Client: The target is a HEPN domain-containing protein from Hyphomicrobiales.

Target sequence: MARTGSTKKKDATYISGRLTVARAYLKEARNSNDWADPGDIGNPSISAVKNCAIAYADALTAKYRGEINQGDHSAVVKLLRAALGKELPNRQEANLKALLDQKDEVQYGSRSKTRDDAERALERLEELVTWAEAQLLK

Starting minibinder: SVLTADELRARVSGLAHGLAESDFSLDEILAFVEAKLEKAVAEGNSSEEAAEIYEFGKDFAEEELAQ

Here is the predicted structure of the unmutated complex.
């Protein structure tokens, strides 16, 4: 078992840092979406959305398990589920999966995401963030 | 509408970051940055300011792609 006190202080510093990063990405996601004209690509907003979601998930994982994600994005959802167990709502797990599974569409052969894709991603992110902020206060 | 220099810089860095993560090349990223800055100037931002921010965006994109 980890040592009491000093381990929790280190974890709190990590959690606070990830939250600062997550909130900065949330602002960036909103700003990029607002700056996009009709017909603009959605990639900048979606990138900020994904990074925001990862940072919130990392903060929650650290809070509930005391573990630091080594930057493996494919493990983010798995680690979060392991850390939270039943406290992770199935809907929020699905939102996180959907945000992180935005890989290139093979049937379309395009790197580009639409502004509409970015708007939907931001809507999912806003729901995830509302839940994550409440969970982090517990 | 007209953005402050700080806001425009933040928008350009966000654009460059997102495109770098989506496997766009430096040349492609800079083409998008230039197009958005040209529109910002057409909407009232200073062309001198936009030129400075373009160079900022280029440096930022190069650092992002080097990672």
């Amino acid at each position: 078992m980890a040592r009491t006190g000093s381990t929790k202080k280190k974890d709190a510093t990590y959690i606070s840092g990830r939250l600062t990063v997550a909130r900065a990405y949330l602002k960036e996601a909103r700003n990029s979406n607002d700056w996009a004209d009709p017909g603009d690509i959605g990639n900048p907003s979606i990138s900020a959305v994904k990074n925001c979601a990862i940072a919130y998930a990392d903060a929650l994982t650290a809070k509930y398990r005391g573990e630091i994600n080594q930057g493996d994005h494919s493990a983010v959802v798995k680690l979060l589920r392991a850390a939270l167990g039943k406290e992770l709502p199935n809907r929020q797990e699905a939102n996180l999966k959907a945000l992180l599974d935005q890989k290139d569409e093979v049937q379309y052969g395009s790197r580009s995401k639409t502004r509409d894709d970015a708007e939907r991603a931001l809507e999912r992110l806003e729901e995830l963030v509302t839940w994550a902020e409440a969970q982090l206060l517990k | 509408s007209v953005l402050t220099a700080d806001e425009l810089r933040a928008r350009v860095s966000g654009l460059a970051h997102g495109l770098a993560e989506s496997d766009f090349s430096l040349d492609e990223i800079l083409a998008f940055v230039e197009a958005k800055l040209e529109k910002a100037v057409a909407e009232g931002n200073s062309s001198e300011e936009a030129a400075e921010i373009y160079e900022f965006g280029k440096d930022f994109a190069e650092e992002e792609l080097a990672q």

Consultant: All structures and binding effects here are computed rather than measured, so they may be mistaken.

Client: The first step makes E21Q and F24E in the binder. Glu21, on helix 1, hydrogen-bonds to target Ser47, and the loop residue Phe24 rests against target Arg111. What happens?

Consultant: The pair is predicted to be strongly deleterious. No reliable pose emerges, so the new contacts are unknown. Losing an aromatic surface beside the arginine may hurt, but the two substitutions cannot be separated. The starting design remains the parent, the one we build on.

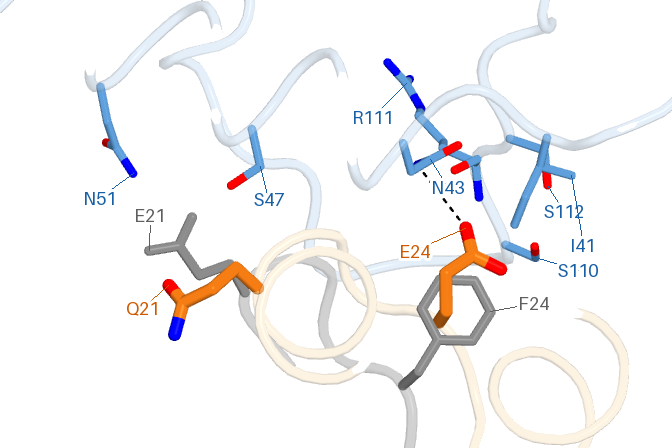
Binder substitutions E21Q and F24E near target Ser47, Asn51 and Arg111, with old side chains gray, new ones orange and target residues blue. The close-ups each come from a single predicted structure, whose polar contacts are dashed; a bond that most other predictions lack is treated as absent in the text.

Client: What about E21T alone, at that hydrogen bond to target Ser47?

Consultant: It is predicted to be neutral, and the parent stays. The shorter threonine only grazes Ser47, which suggests that the hydrogen bond itself is dispensable.

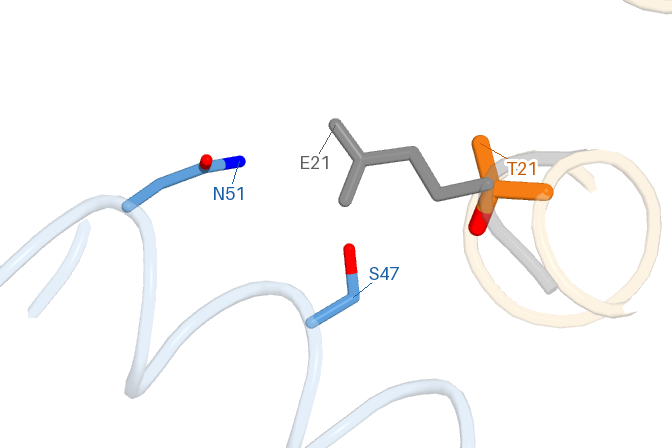
Binder substitution E21T beside target Ser47 and Asn51.

Client: Binder Arg11, on helix 1, lies against target Asn31 and Trp35. How does R11S fare?

Consultant: This variant is predicted to bind worse and is dropped. Its placement on the target is uncertain. Arginine can lay its long chain and flat charged tip along a tryptophan ring, and serine is probably too short to replace that.

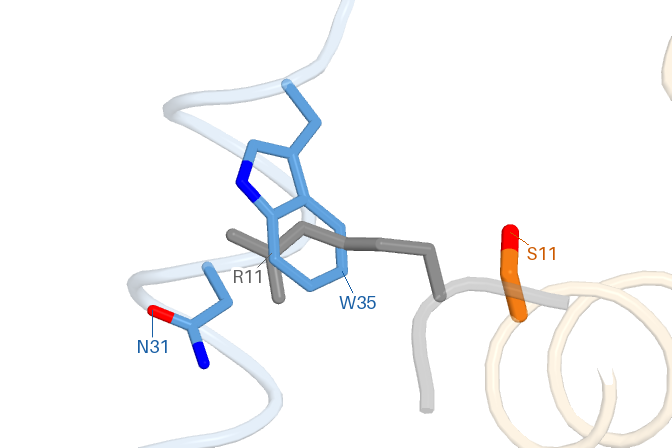
Binder substitution R11S with target Asn31 and Trp35.

Client: And F24V, changing the binder ring that meets target Arg111?

Consultant: That is predicted to diminish binding, so Phe24 stays. There is no dependable model of the new contacts. Valine is still hydrophobic, so the position may need the reach or the aromatic face of phenylalanine, which pairs well with arginine.

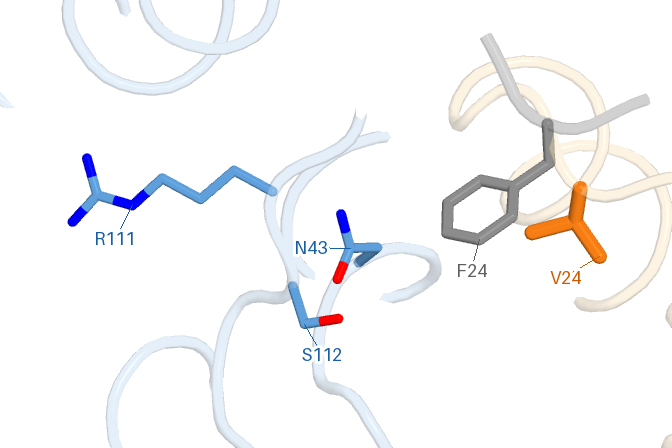
Binder substitution F24V near target Asn43, Arg111 and Ser112.

Client: Next is K36H, on helix 2. Binder Lys36 leans on target Trp35, hydrogen-bonds to its backbone, and forms salt bridges with target Asp37 and Asp40.

Consultant: Binding is predicted to be far worse, and the parent is kept. The variant has no settled pose. Histidine is shorter and mostly uncharged, so it probably cannot satisfy a backbone oxygen and the neighboring carboxylates as lysine's amino group does.

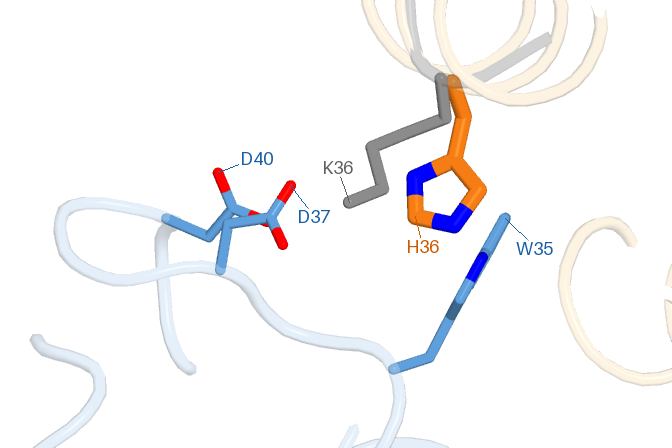
Binder substitution K36H, laid onto the parent's pose, with target Trp35, Asp37 and Asp40.

Client: What of L3F with S46D? Both sit in binder loops. Leu3 just brushes target Trp35, and Ser46 has no lasting contact with the target.

Consultant: Together they are predicted to boost binding greatly, and this becomes the parent. Phe3 now packs against Trp35, while Asp46 makes no steady contact. Elsewhere, binder Leu19 gains packing with target Pro44, and binder Ser22 with target Asn43. A larger ring covering the tryptophan is a plausible reason, but neither substitution appears alone, so the credit belongs to the pair.

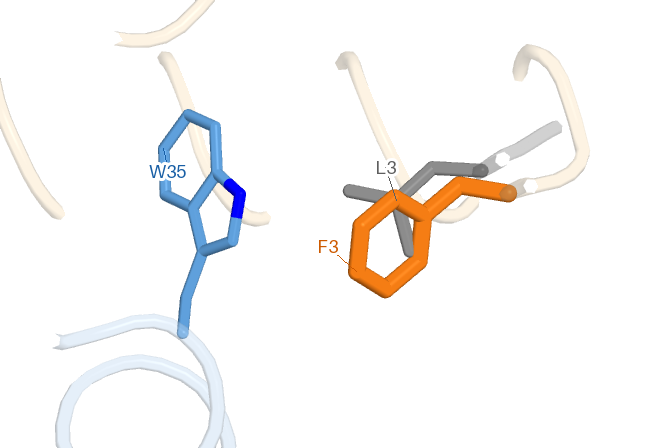
Binder substitution L3F beside target Trp35.

Client: On that parent come V12Y and E21Y, both in helix 1. Val12 lightly touches target Trp35, and Glu21 here hydrogen-bonds to target Ser47 and Asn51.

Consultant: The combination is predicted to bind far worse and is set aside. No trustworthy arrangement of the complex appears. Either tyrosine might be too bulky for its place, though which one matters is unclear.

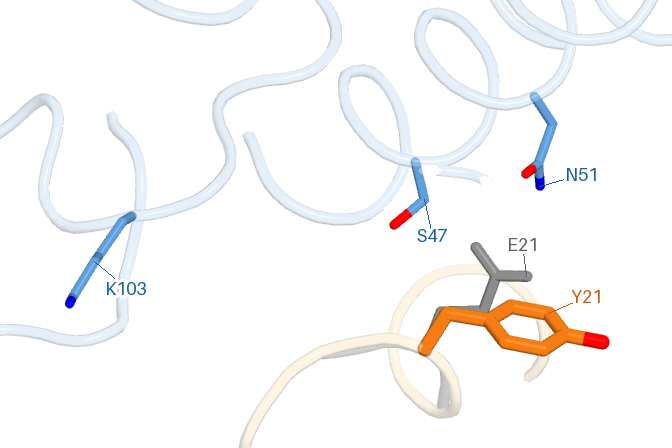
Binder substitution E21Y with target Ser47, Asn51 and Lys103.

Client: How about K36I, replacing the lysine that engages target Trp35, Asp37 and Asp40?

Consultant: It is predicted to be severely deleterious, so Lys36 remains. The modelled pose is unreliable, but isoleucine's side chain can form neither hydrogen bonds nor salt bridges. Hydrophobic bulk beside the tryptophan is apparently not enough.

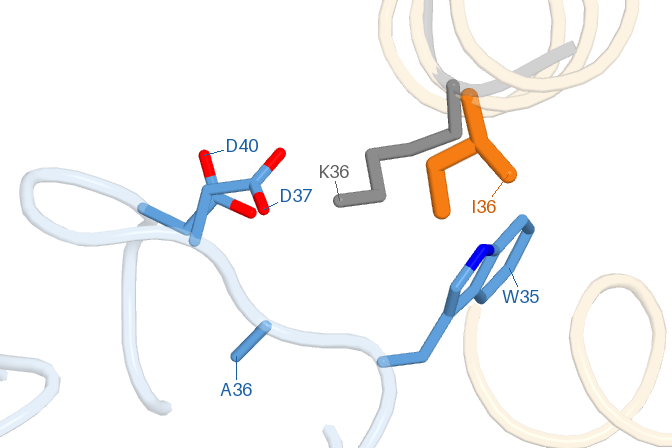
Binder substitution K36I, overlaid on the parent's pose, near target Trp35, Asp37 and Asp40.

Client: The next step pairs L8F with G18Y on helix 1. Leu8 sits against target Trp35, while Gly18 skims target Asn43, Pro44 and Ser47.

Consultant: These are predicted to diminish binding sharply, and neither is carried forward. The binder cannot be placed with confidence. Glycine may allow a close approach that tyrosine would block, although the phenylalanine could also be responsible.

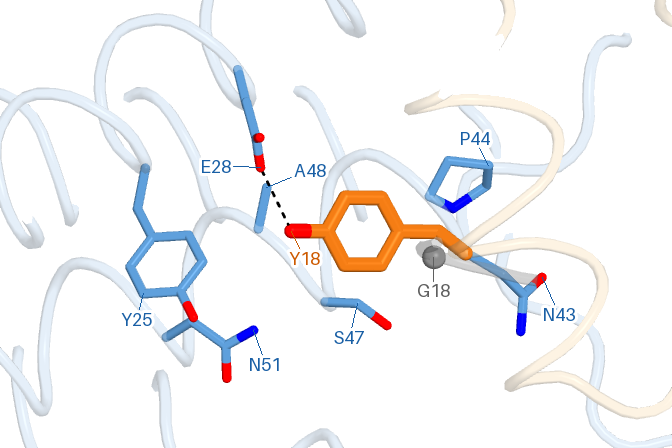
Binder substitution G18Y among target residues including Asn43, Pro44 and Ser47.

Client: Then L19M with K36Y? Binder Leu19, on helix 1, contacts target Pro44, and Lys36 has its links to target Trp35, Asp37 and Asp40.

Consultant: Much worse binding is predicted, leaving the parent unchanged. The new contacts cannot be read reliably. Losing the positive charge would fit the earlier results at position 36, but methionine's share is unknown.

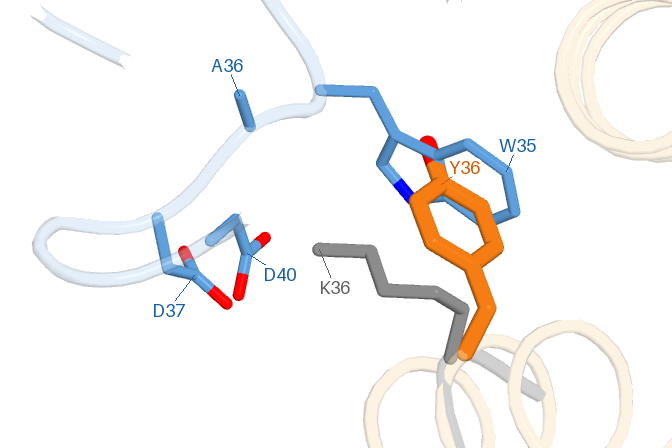
Binder substitution K36Y, placed on the parent's pose, with target Trp35, Asp37 and Asp40.

Client: Binder Glu64, on helix 3, makes no steady contact with the target. What does E64K do?

Consultant: It is predicted to be beneficial and joins the parent. Lys64 has no stable partner on the target either, so contacts do not explain the gain. Reversing a charge on this acidic binder might improve its overall electrostatics, but that is conjecture.

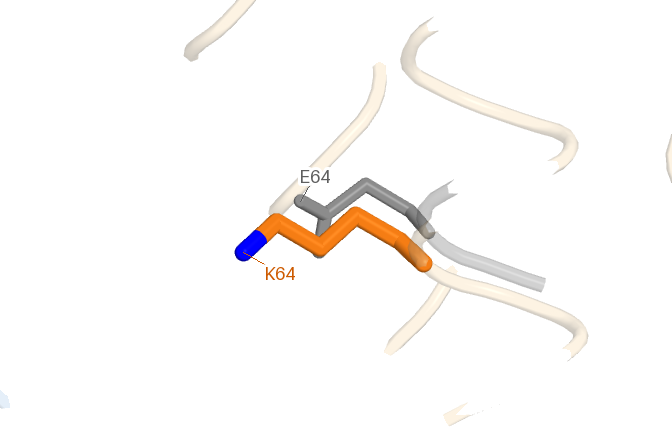
Binder substitution E64K, with no target residue near enough to be drawn.

Client: Now R11K and F24I. In this parent, Arg11 hydrogen-bonds to target Asn31 and lies against both it and Trp35. Phe24 contacts target Ile41 and Arg111.

Consultant: The pair is predicted to be highly deleterious and is discarded. No clear pose results. Lysine keeps the charge and isoleucine the hydrophobicity, but each gives up a flat group, so shape may matter at one or both positions.

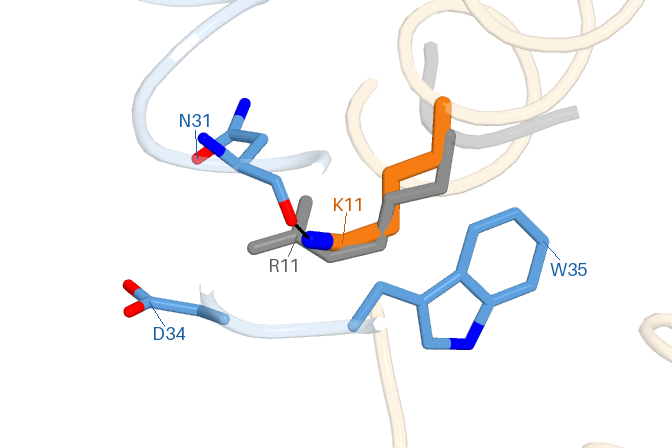
Binder substitution R11K near target Asn31, Asp34 and Trp35.

Client: Binder Phe32, on helix 2, packs against target Ile41. What about F32I?

Consultant: Predicted binding is essentially unchanged, and the parent keeps Phe32. Ile32 makes only glancing contact with Ile41, so close packing here seems to contribute little.

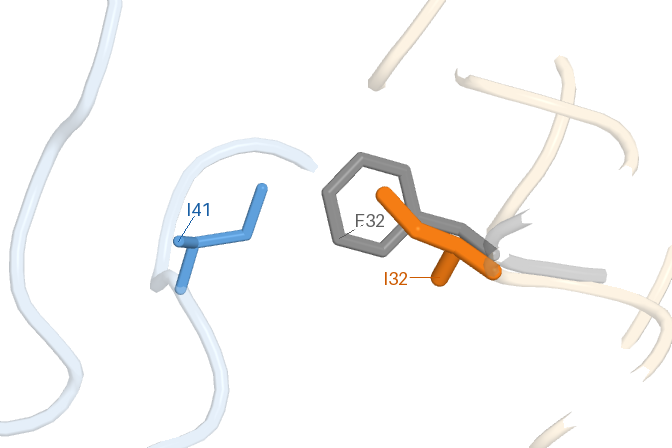
Binder substitution F32I beside target Ile41.

Client: And K36R? The lysine holds target Trp35 by packing and a backbone hydrogen bond, and pairs with target Asp37 and Asp40.

Consultant: The arginine variant is predicted to bind worse and is not kept, though the loss is smaller than with histidine or isoleucine. Arg36 retains the Trp35 packing and the Asp40 salt bridge, but lacks the backbone hydrogen bond and the bridge to Asp37. Binder Phe24 also loses its packing with target Ile41. Charge probably does part of the job, while lysine's length and compact tip suit the full arrangement.

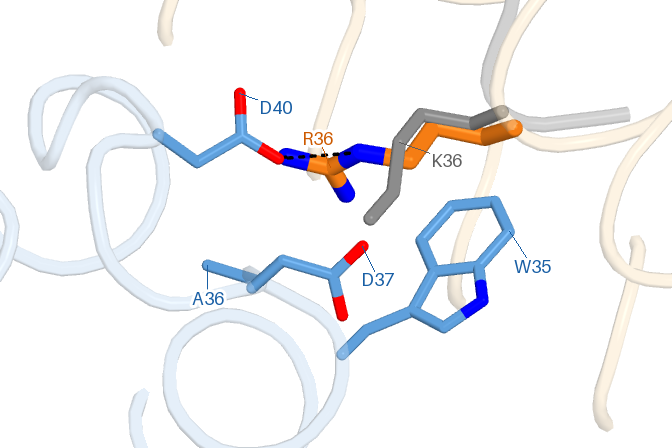
Binder substitution K36R with target Trp35, Ala36, Asp37 and Asp40.

Client: What happens with E21G, where the parent's glutamate hydrogen-bonds to target Ser47?

Consultant: This is predicted to be deleterious, so Glu21 stays. Gly21 makes no persistent contact with the target. Since threonine is tolerated without that hydrogen bond, the likelier cost is removing the side chain altogether, or glycine's tendency to loosen a helix.

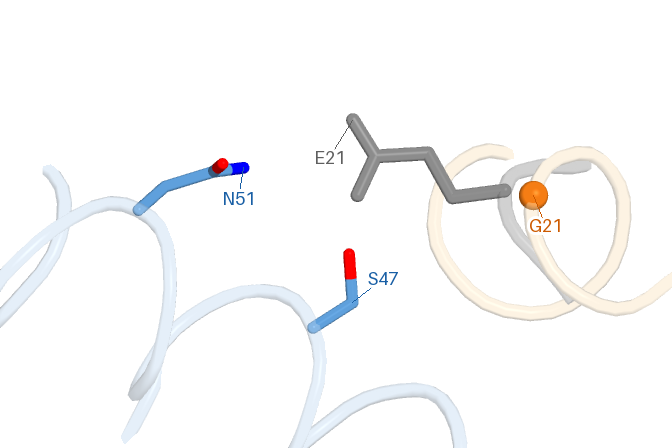
Binder substitution E21G near target Ser47 and Asn51.

Client: Binder His17, on helix 1, rests on target Tyr25. How does H17R do?

Consultant: It is predicted to boost binding and becomes part of the parent. Arg17 keeps the Tyr25 contact and adds a salt bridge to the target's Glu28. Binder Leu19 and Phe24 both lose packing with target Ile41, but the new charge pair, within reach of the longer side chain, plausibly outweighs that.

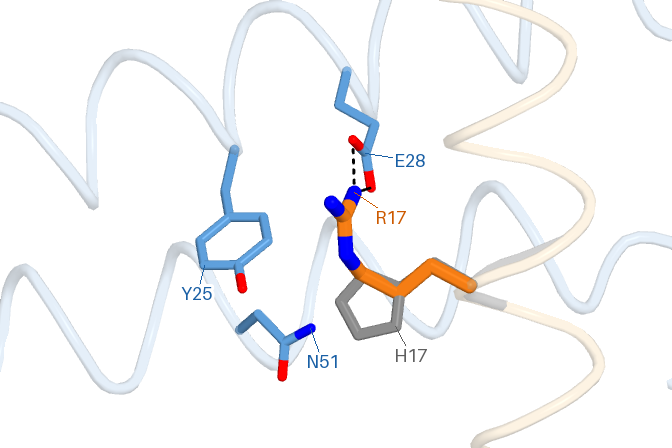
Binder substitution H17R with target Tyr25, Glu28 and Asn51.

Client: What about R11Q with G14K? Binder Arg11 hydrogen-bonds to target Asn31 and packs against it and Trp35. Gly14, a turn along helix 1, lightly touches target Glu28 and Pro44.

Consultant: They are predicted to diminish binding greatly, and the parent stands. The modelling yields no convincing pose. Glutamine may fail to replace arginine against the tryptophan, or lysine may crowd a tight spot; this step cannot tell which.

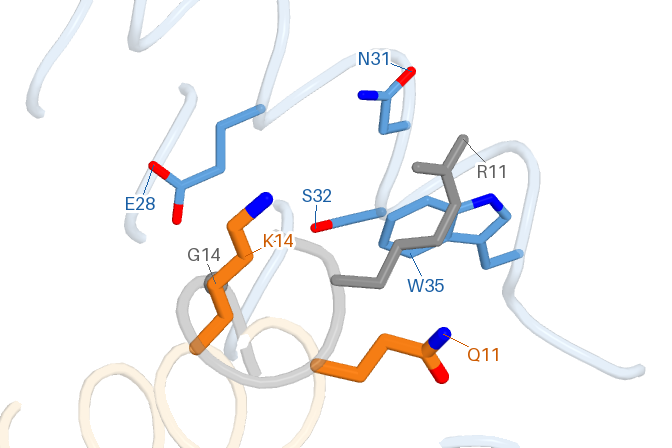
Binder substitutions R11Q and G14K near target Glu28, Asn31, Ser32 and Trp35.

Client: Which design comes out best overall?

Consultant: The one carrying L3F, H17R, S46D and E64K. It is predicted to bind far better than the starting design, and its interface is modelled with confidence.

Its sequence: SVFTADELRARVSGLARGLAESDFSLDEILAFVEAKLEKAVAEGNDSEEAAEIYEFGKDFAEEKLAQ

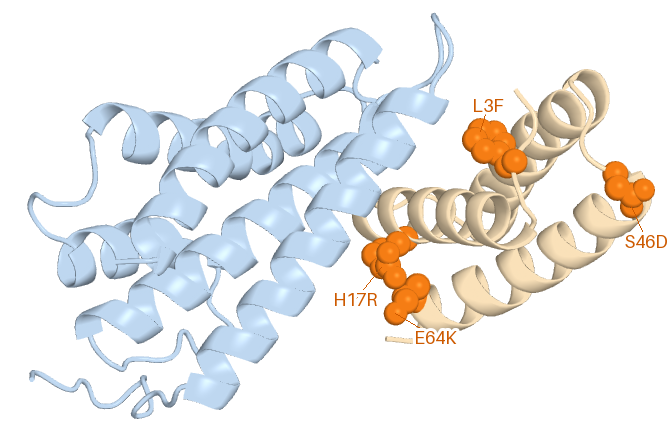
The whole final complex, with the target pale blue, the binder pale orange and side chains that differ from the start shown as orange spheres.

Client: So what does this target want from a binder?

Consultant: The predictions favor surrounding target Trp35 with aromatic and aliphatic side chains, here binder Phe3, Leu8 and Leu15, together with the long basic side chains of Arg11 and Lys36. Binder Arg11 also hydrogen-bonds to target Asn31. Lysine is the clear preference at binder position 36, where it links the tryptophan's backbone with target Asp37 and Asp40, and even arginine falls short.

Further along, they favor arginine at binder position 17, reaching target Tyr25 and Glu28, and an aromatic ring at position 24 against target Arg111. That target arginine also meets the backbone of binder Asp23 and forms a salt bridge with the binder's own Glu28. Binder Ser22 hydrogen-bonds to target Asn43, and binder Lys39 pairs with target Asp37, though no step probes these supporting contacts. Away from the interface, binder Lys64 is favored for unclear reasons, and Asp46 only in company with Phe3.

The binder has some latitude at position 21, which accepts threonine but not glycine, and at position 32, which accepts isoleucine. The predictions argue against shrinking Arg11 or Phe24 and against replacing Lys36, especially with an uncharged residue. More tentatively, since the evidence comes from paired substitutions, they disfavor adding bulk along the contact face of helix 1, particularly where Gly14 and Gly18 pass close to the target.